User: The target is an SGNH/GDSL hydrolase family protein from Spiroplasma.

Target sequence: MKSLIKQHSDFYNDDLVFINIGTNDLMWIIDHNITDIDNAINKIINKLDEDLTELINKNIKKIVITNIADMGLIPNYKETINQQPMTNLVNKFNLKLTEEIKKANKNFEKTNIKEYDVFSKFNKLFEQFKNRGSQYQDSNASKIDINTLRTCLKSFRE

Starting minibinder: MKRRLRVLTRDLSDKQRKLLLALAAMIRKDFNIDDLHDDSDDSPDYRRRAATIYRTGTTVILIFV

Co-folded model of the target and the binder:
């Protein structure tokens, strides 16, 4: 399968590129009871390294790699036998991801690679939603992005 | 200067799409991005539509896989 990065020629070197990788792969691992977790995580990390190399070959200077939200909290896994296995898998992946970002910054001196901590941000929003009960109303249009996020989190609960 | 968040993805399930929307909202808030633009492969003319995105400012691109 050809990379999305190879299929798009309109990357410019001053663009800010976020990469979120592994959400589908981690769901696959849990849903199919994959047992060799270390090998499965390494395959995802190798895909990330390929994507980074392609962006660097296109002279991208600013890359942000996101980690993965605690998918043990989404309805597919929350309050099921797979909740804790999914949370454990995400935590293990996120640790490996942090290590890989450190290596990438040493290897690609001319490219600034940063991590964006979605795991912590998702947990804060989930706790805020829980503390305000099952109903939440947003008060104005200047918070449209917040409304979209809260609606998405609420639909995950359902 | 207005910035937009350009999203590149393919083959999303409904669950993955909901995660993508939550992530995009977080990024737009934290990086003060005013608009969202979906350039996913779901469109037959995605390459031509991507080429019509103006480069009058720095673009923010989210690759979700």
């Amino acid at each position: 399968m050809k990379s999305l990065i190879k299929q798009h020629s309109d990357f410019y070197n001053d663009d800010l590129v976020f990469i979120n990788i592994g959400t589908n792969d981690l769901m696959w691992i849990i849903d199919h009871n994959i047992t060799d977790i270390d090998n499965a995580i390494n395959k995802i990390i190798n895909k990330l390294d390929e994507d980074l190399t392609e962006l660097i070959n296109k002279n991208i200077k600013k890359i942000v790699i996101t980690n993965i939200a605690d998918m043990g909290l989404i309805p597919n896994y929350k309050e099921t036998i797979n909740q804790q296995p999914m949370t454990n898998l995400v935590n293990k992946f996120n640790l490996k991801l942090t290590e890989e970002i450190k290596k990438a910054n040493k290897n690609f001196e001319k490219t600034n690679i940063k991590e964006y901590d979605v795991f912590s941000k998702f947990n804060k929003l989930f706790e805020q939603f829980k503390n305000r009960g099952s109903q939440y109303q947003d008060s104005n249009a200047s918070k449209i992005d917040i409304n979209t996020l809260r609606t998405c989190l609420k639909s995950f609960r359902e | 200067m207005k910035r937009r968040l350009r999203v590149l993805t393919r083959d999303l399930s409904d669950k993955q799409r909901k995660l993508l929307l939550a992530l995009a909202a977080m990024i737009r808030k934290d990086f003060n991005i005013d608009d969202l633009h979906d350039d996913s492969d779901d469109s037959p003319d995605y390459r031509r539509r991507a080429a019509t995105i103006y480069r009058t400012g720095t673009t923010v691109i989210l690759i979700f896989v």

Reply: All structures and outcomes here are computed predictions, untested by experiment.

User: The first mutant has glutamate in place of the binder's Leu19, proline in place of Arg55, and isoleucine in place of both Thr59 and Val60. On the target, Leu19 touches Met71 and Phe156, Arg55 forms a salt bridge with Asp15, Thr59 pairs backbones with Leu16, and Val60 meets Leu16 and Phe18. What happens?

Reply: It is predicted to impair binding severely. No reliable pose emerges. Putting charge against a greasy patch and removing a salt bridge are both plausible causes.

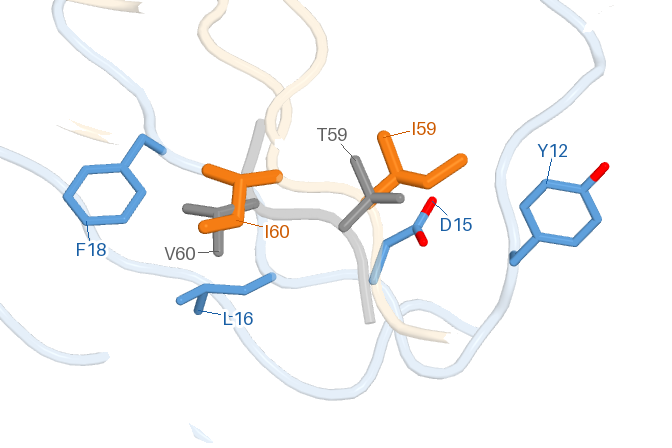
Isoleucines at binder positions 59 and 60 near target Leu16 and Phe18, with old side chains gray, new ones orange and target residues blue. Only one of the repeated predictions is pictured each time, with dashes for its possible hydrogen bonds; only those that persist from model to model count as bonds in the text.

User: What about alanine in place of Thr9, glutamate in place of Lys15, histidine in place of Ile63 and leucine in place of Phe64? Thr9 grazes the target's Leu4, Lys15 meets Asn76, Ile63 rests on Ile5, Phe11 and Val17, and Phe64 on Asn20 and Thr23.

Reply: This mutant is far less likely to bind, by the model, and its placement is uncertain. Polar histidine may suit Ile63's hydrophobic surroundings poorly, though its effect isn't isolated.

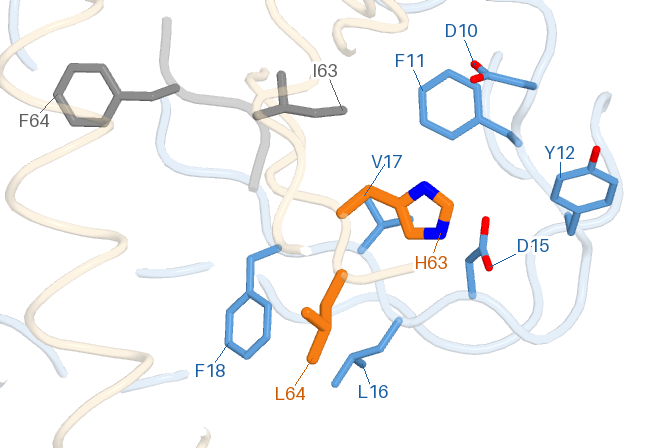
His63 and Leu64, overlaid on the reference pose, with target Phe11, Val17 and Phe18.

User: Try tyrosine in place of both Arg6 and Lys15, alanine in place of Thr59 and methionine in place of Ile61. Arg6 forms a salt bridge with the target's Asp10, while Ile61, on the binder's second strand, touches Phe11, Asp15 and Val17.

Reply: The combination is predicted to be harmful, with no dependable pose. Losing the branched, strand-favoring residues at 59 and 61 might weaken backbone pairing with the target.

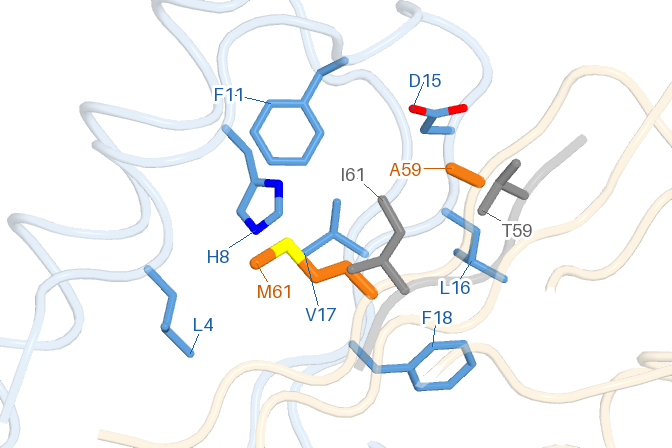
Met61 and Ala59 near target Phe11, Leu16 and Val17.

User: And lysine in place of Leu8, glutamate in place of Ala51, aspartate in place of Ile61 and threonine in place of Val65? Leu8 lies against the target's His8 and Phe11, Val65 against Ile21, and Ala51 has no lasting contact.

Reply: Predicted binding is badly impaired, and the model cannot settle on a pose. Charges replace hydrophobic side chains around target Phe11, which is probably costly.

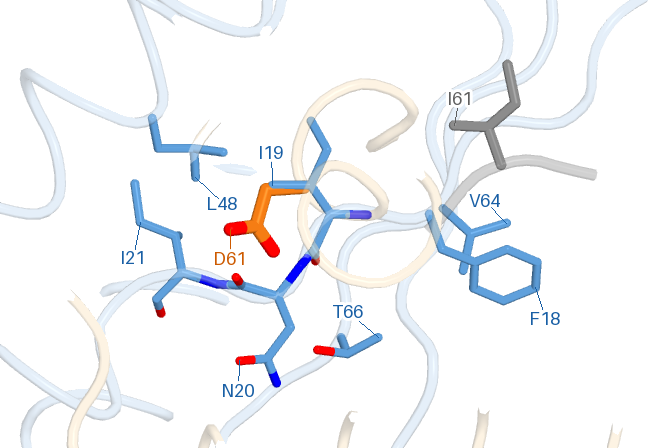
Asp61, overlaid on the reference pose, with target Phe18, Ile19 and Ile21.

User: Suppose we put lysine in place of Thr9, histidine in place of both Leu23 and Arg28, and glutamine in place of Lys29. Leu23, in the first helix, touches the target's Asn20, while Arg28 and Lys29 only brush Asp145 and Ile146.

Reply: By the model, binding becomes much less likely. No trustworthy pose remains to explain it, but Leu23 is a suspect, having the only substantial contact among them.

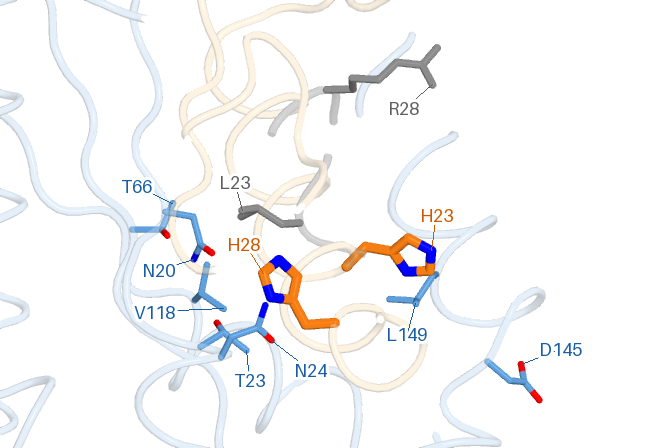
His23 and His28 with target Asn20, Thr66 and Asp145.

User: How about phenylalanine in place of Leu8, and histidine in place of both Arg10 and Asp30? Arg10 hydrogen-bonds to the target's Gln7. Asp30 hydrogen-bonds to Tyr116 and pairs with Lys121.

Reply: These are predicted to be very harmful, leaving the pose unresolved. Histidine lacks arginine's reach and aspartate's negative charge, so those polar links may fail.

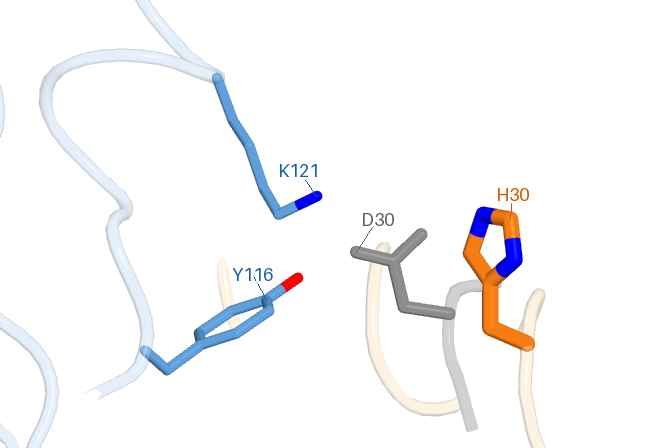
His30, overlaid on the reference pose, with target Tyr116 and Lys121.

User: Next is leucine in place of Gln16, glutamate in place of Ile61 and isoleucine in place of Phe64. Gln16 hydrogen-bonds to the target's Asn24.

Reply: The model predicts greatly impaired binding and offers no convincing pose. Leucine cannot make that hydrogen bond, and an acid at 61 may clash with target Phe11 and Asp15.

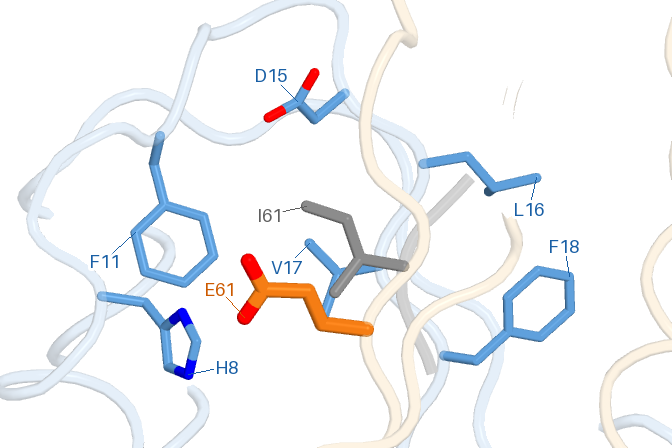
Glu61 with target Phe11, Asp15 and Val17.

User: What of tyrosine in place of both Phe31 and Ile61? Phe31 sits against the target's Leu16, Phe18 and Tyr116.

Reply: The pair is predicted to be harmless, with no clear gain. Both tyrosines keep their predecessors' contacts, suggesting room for their rings, although binder Arg6 loses its salt bridge. The reference is still the starting design.

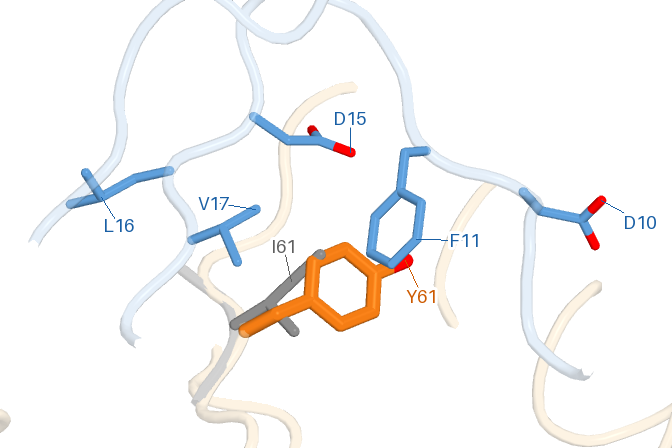
Tyr61 with target Phe11, Asp15 and Val17.

User: Now take tyrosine in place of Ile61 with valine in place of Lys15, leucine in place of Met26 and arginine in place of Tyr54. Met26 contacts the target's Lys121, Phe122, Leu125 and Leu149, and Tyr54 has no regular partner.

Reply: This mutant is predicted to improve binding and becomes the reference. Tyr61 now hydrogen-bonds to target His8. Leu26 touches less than methionine, but binder Ala22 picks up target Phe122, while Val15 and Arg54 only skim the surface. Tyr61 brings no gain in the previous mutant, so it cannot take sole credit.

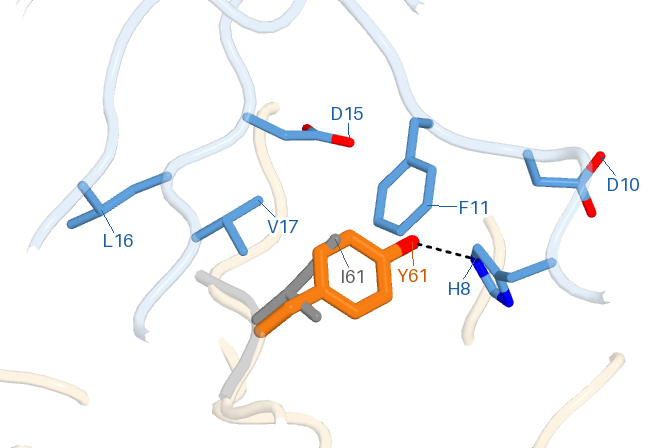
Tyr61 with target His8, Phe11 and Val17.

User: From there, what about lysine in place of Phe31 and threonine in place of Leu36? Phe31 now touches the target's Phe18 and Tyr116, and Leu36 nothing consistently.

Reply: Together they are predicted to be helpful, and both carry forward. Lys31 lies on target Leu16 and Phe18, presumably using its hydrocarbon stem, and Thr36 grazes Ile144. Binder Val15 gains target Met27 and Leu23 gains Thr66, so the benefit may be indirect.

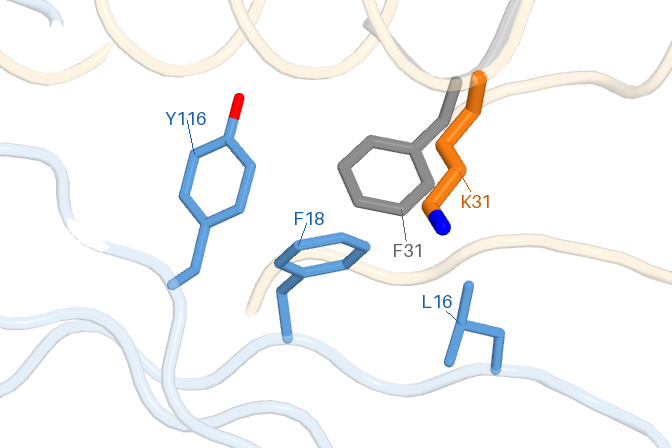
Lys31 with target Leu16, Phe18 and Tyr116.

User: Consider glutamate in place of both Ala25 and His37, with isoleucine in place of Val60. Ala25 touches the target's Leu149, while His37 makes no stable contact.

Reply: That makes binding far less likely, by the model. Ile60 keeps valine's contacts, but Glu25 loses target Leu149, and binder Ala22 and Leu23 lose Cys152 and Thr66. A larger, charged residue may unsettle this helix face.

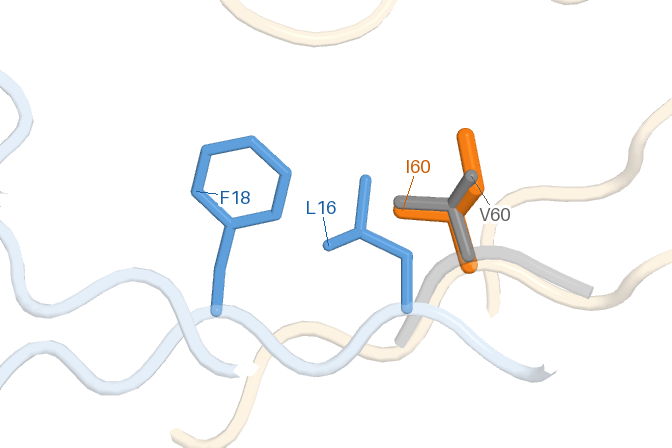
Ile60 with target Leu16 and Phe18.

User: What about asparagine in place of Lys2, glutamine in place of Lys18 and phenylalanine in place of Tyr61? Lys2 has no fixed partner, Lys18 touches the target's Ser155, and Tyr61 bonds to His8.

Reply: A large impairment of binding is predicted. Phe61 keeps the packing but lacks the hydroxyl for target His8, and Gln18 only grazes Cys152 and Ser155. Either loss could matter, despite polar contacts regained elsewhere.

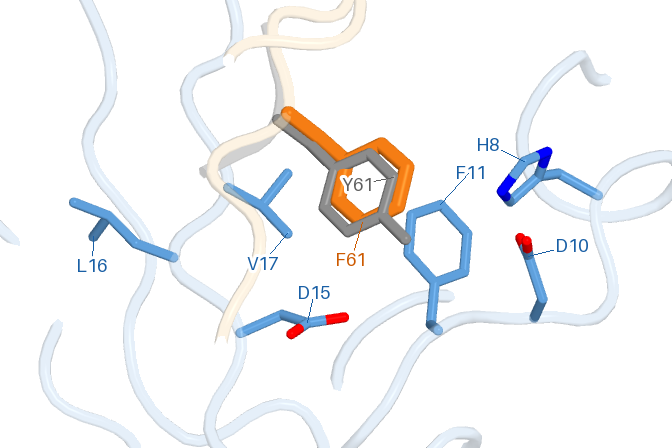
Phe61 with target His8, Phe11 and Val17.

User: And arginine in place of Lys29, with tyrosine in place of Lys31? Lys29 currently holds no contact, while Lys31 rests on the target's Leu16 and Phe18.

Reply: Predicted binding is about unchanged, so the reference stays. Tyr31 adds target Tyr116, but Arg29 approaches the like-charged Lys121, and the effects may cancel.

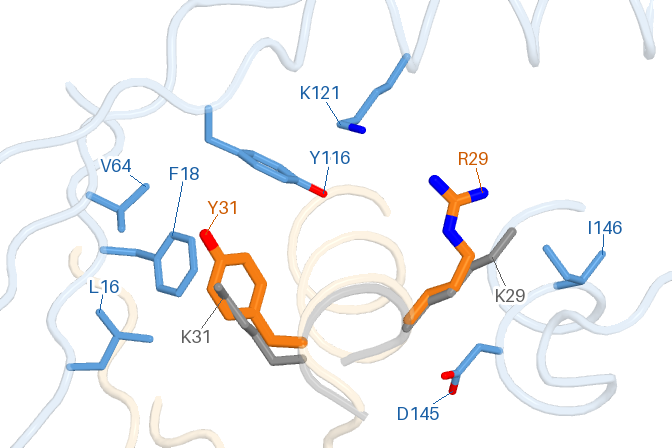
Arg29 and Tyr31 with target Phe18, Tyr116 and Lys121.

User: Try histidine in place of Lys2, tryptophan in place of Arg3, and tyrosine in place of both Thr9 and Leu23. Only Leu23 is much engaged, touching the target's Asn20, Thr66 and Tyr116.

Reply: This is predicted to be highly harmful. The pose shifts, with Tyr23 trading target Thr66 and Tyr116 for Val118 and Phe122, and binder Leu19 losing Phe156. The ring may be too bulky here.

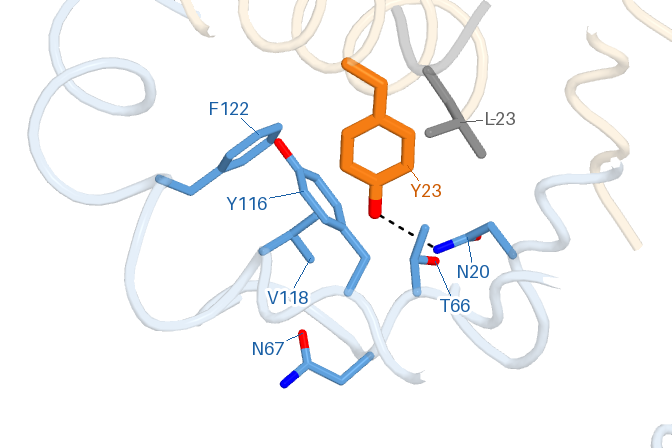
Tyr23 with target Asn20, Val118 and Phe122.

User: How does isoleucine in place of Val60 fare with asparagine in place of Val65? Val65 touches the target's Ile21 and pairs backbones with Asn20 and Gly22.

Reply: The mutant is less likely to bind, by the model. Ile60 again keeps its contacts, and Asn65 keeps the backbone pairing but loses target Ile21. Binder Leu26 and Ile27 also lose contacts with target Tyr116. Which replacement is responsible is unclear.

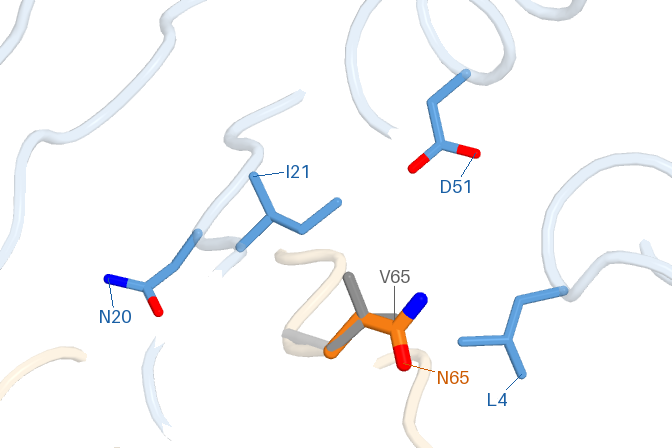
Asn65 with target Asn20 and Ile21.

User: What about threonine in place of Arg3, leucine in place of Lys29 and isoleucine in place of Thr36? Of these, only Thr36 touches the target, lightly, at Ile144.

Reply: They are predicted to impair binding. Leu29 gains target Asp145, Ile146 and Leu149, but Ile36 loses its contact, and binder Leu26 and Ile27 again lose their hold on Tyr116. The added packing may come at the expense of the helix's fit.

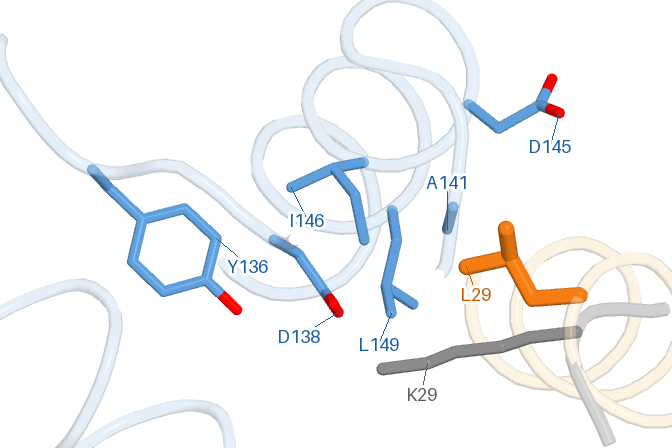
Leu29 with target Asp145, Ile146 and Leu149.

User: Suppose glutamate goes in place of Ala25, beside the target's Leu149, and arginine in place of the unengaged Lys29.

Reply: The predicted effect is harmful. Glu25 moves to target Thr148, and Arg29 meets Ile144 and Asp145. As in the earlier Glu25 mutant, binder Ala22 and Leu23 lose contacts, strengthening the inference that alanine fits better.

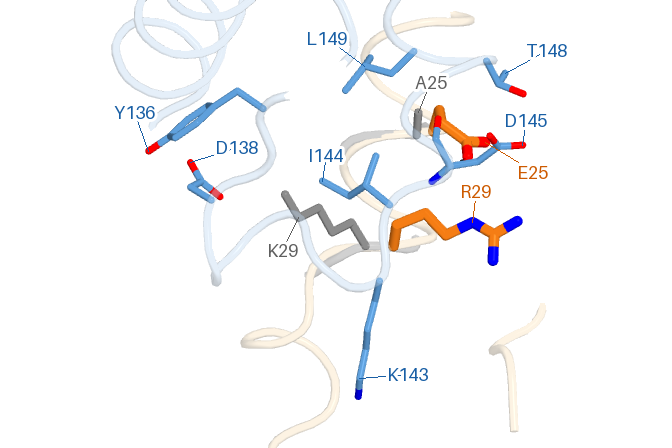
Glu25 and Arg29 with target Asp145, Thr148 and Leu149.

User: Now glutamine in place of Leu19, tyrosine in place of Lys31 and asparagine in place of Val65? The old residues touch the target's Phe156, its Leu16 and Phe18, and its Ile21, respectively.

Reply: This mutant is more likely to bind, by the model, and becomes the reference. Those contacts persist, Gln19 adds a hydrogen bond to target Thr23, and binder Lys29 gains a salt bridge with Asp138. Gln19 plausibly helps by combining packing with a neutral polar tip, but it is never tested alone.

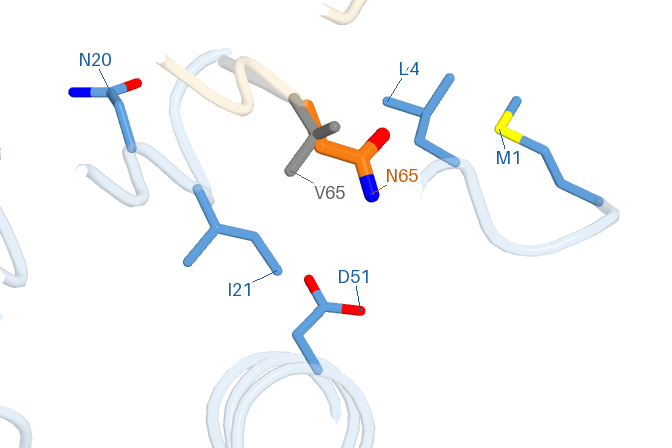
Asn65 with target Asn20 and Ile21.

User: And arginine in place of Lys29, with glutamate in place of Asp41? Lys29 pairs with the target's Asp138 and touches Ala141, Ile146 and Leu149, while Asp41 has no steady partner.

Reply: These are predicted to be harmless but no improvement, and are not kept. Arg29 preserves the salt bridge but nears target Lys121, perhaps offsetting any gain. Glu41 stays unengaged.

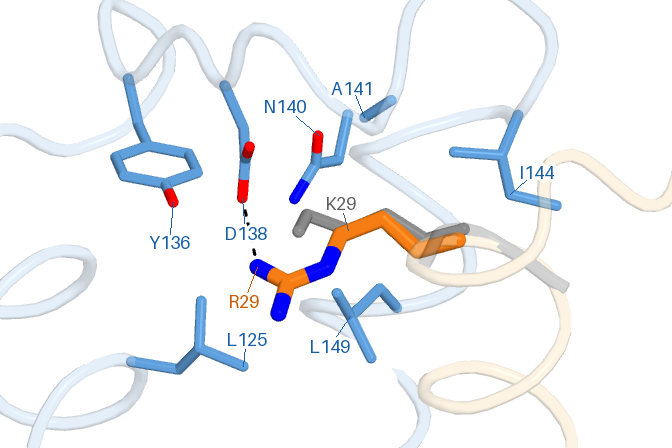
Arg29 with target Leu125, Asp138 and Leu149.

User: Which design comes out best, and what does this target want?

Reply: The best is the current reference: MKRRLRVLTRDLSDVQRKQLLALAALIRKDYNIDDTHDDSDDSPDYRRRAATIRRTGTTVYLIFN

It carries Val15, Gln19, Leu26, Tyr31, Thr36, Arg54, Tyr61 and Asn65. By the model, it is far more likely to bind than the starting design, with a confidently predicted interface.

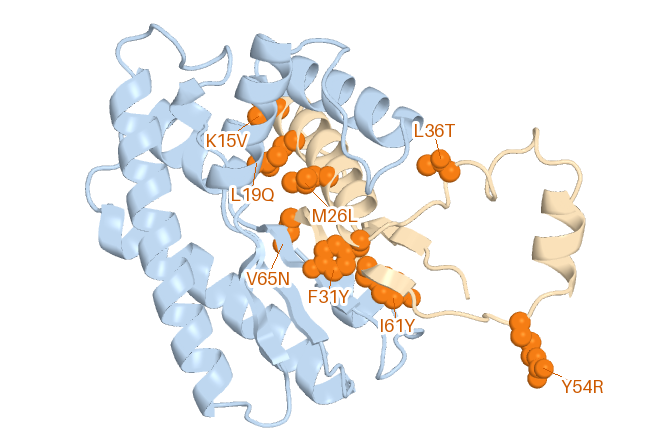
The final complex, with the target pale blue, the binder pale orange and changed side chains as orange spheres.

The predictions favor a binder strand, positions 59 to 65, pairing backbones with the target from Leu16 to Gly22. It carries hydrophobic side chains at 60, 62 and 63, and tyrosine at 61 to cover target Phe11 and reach His8. Binder Leu8, Arg10 and Arg55 support it through target Phe11, Gln7 and Asp15.

On the helix, they favor small residues at 22 and 25 facing target Cys152 and Leu149, and aliphatic ones at 23, 26 and 27 around Thr66, Phe122 and Tyr116. Binder Gln19 bonds to target Thr23, while Lys29 and Asp30 complement Asp138 and Lys121. Position 31 accepts a ring or a long stem over target Leu16 and Phe18.

The predictions disfavor acids at binder positions 19, 25 and 61, rings at 23, histidine at 30 or 63, and removing Tyr61's hydroxyl, though each warning comes from mutants with several replacements.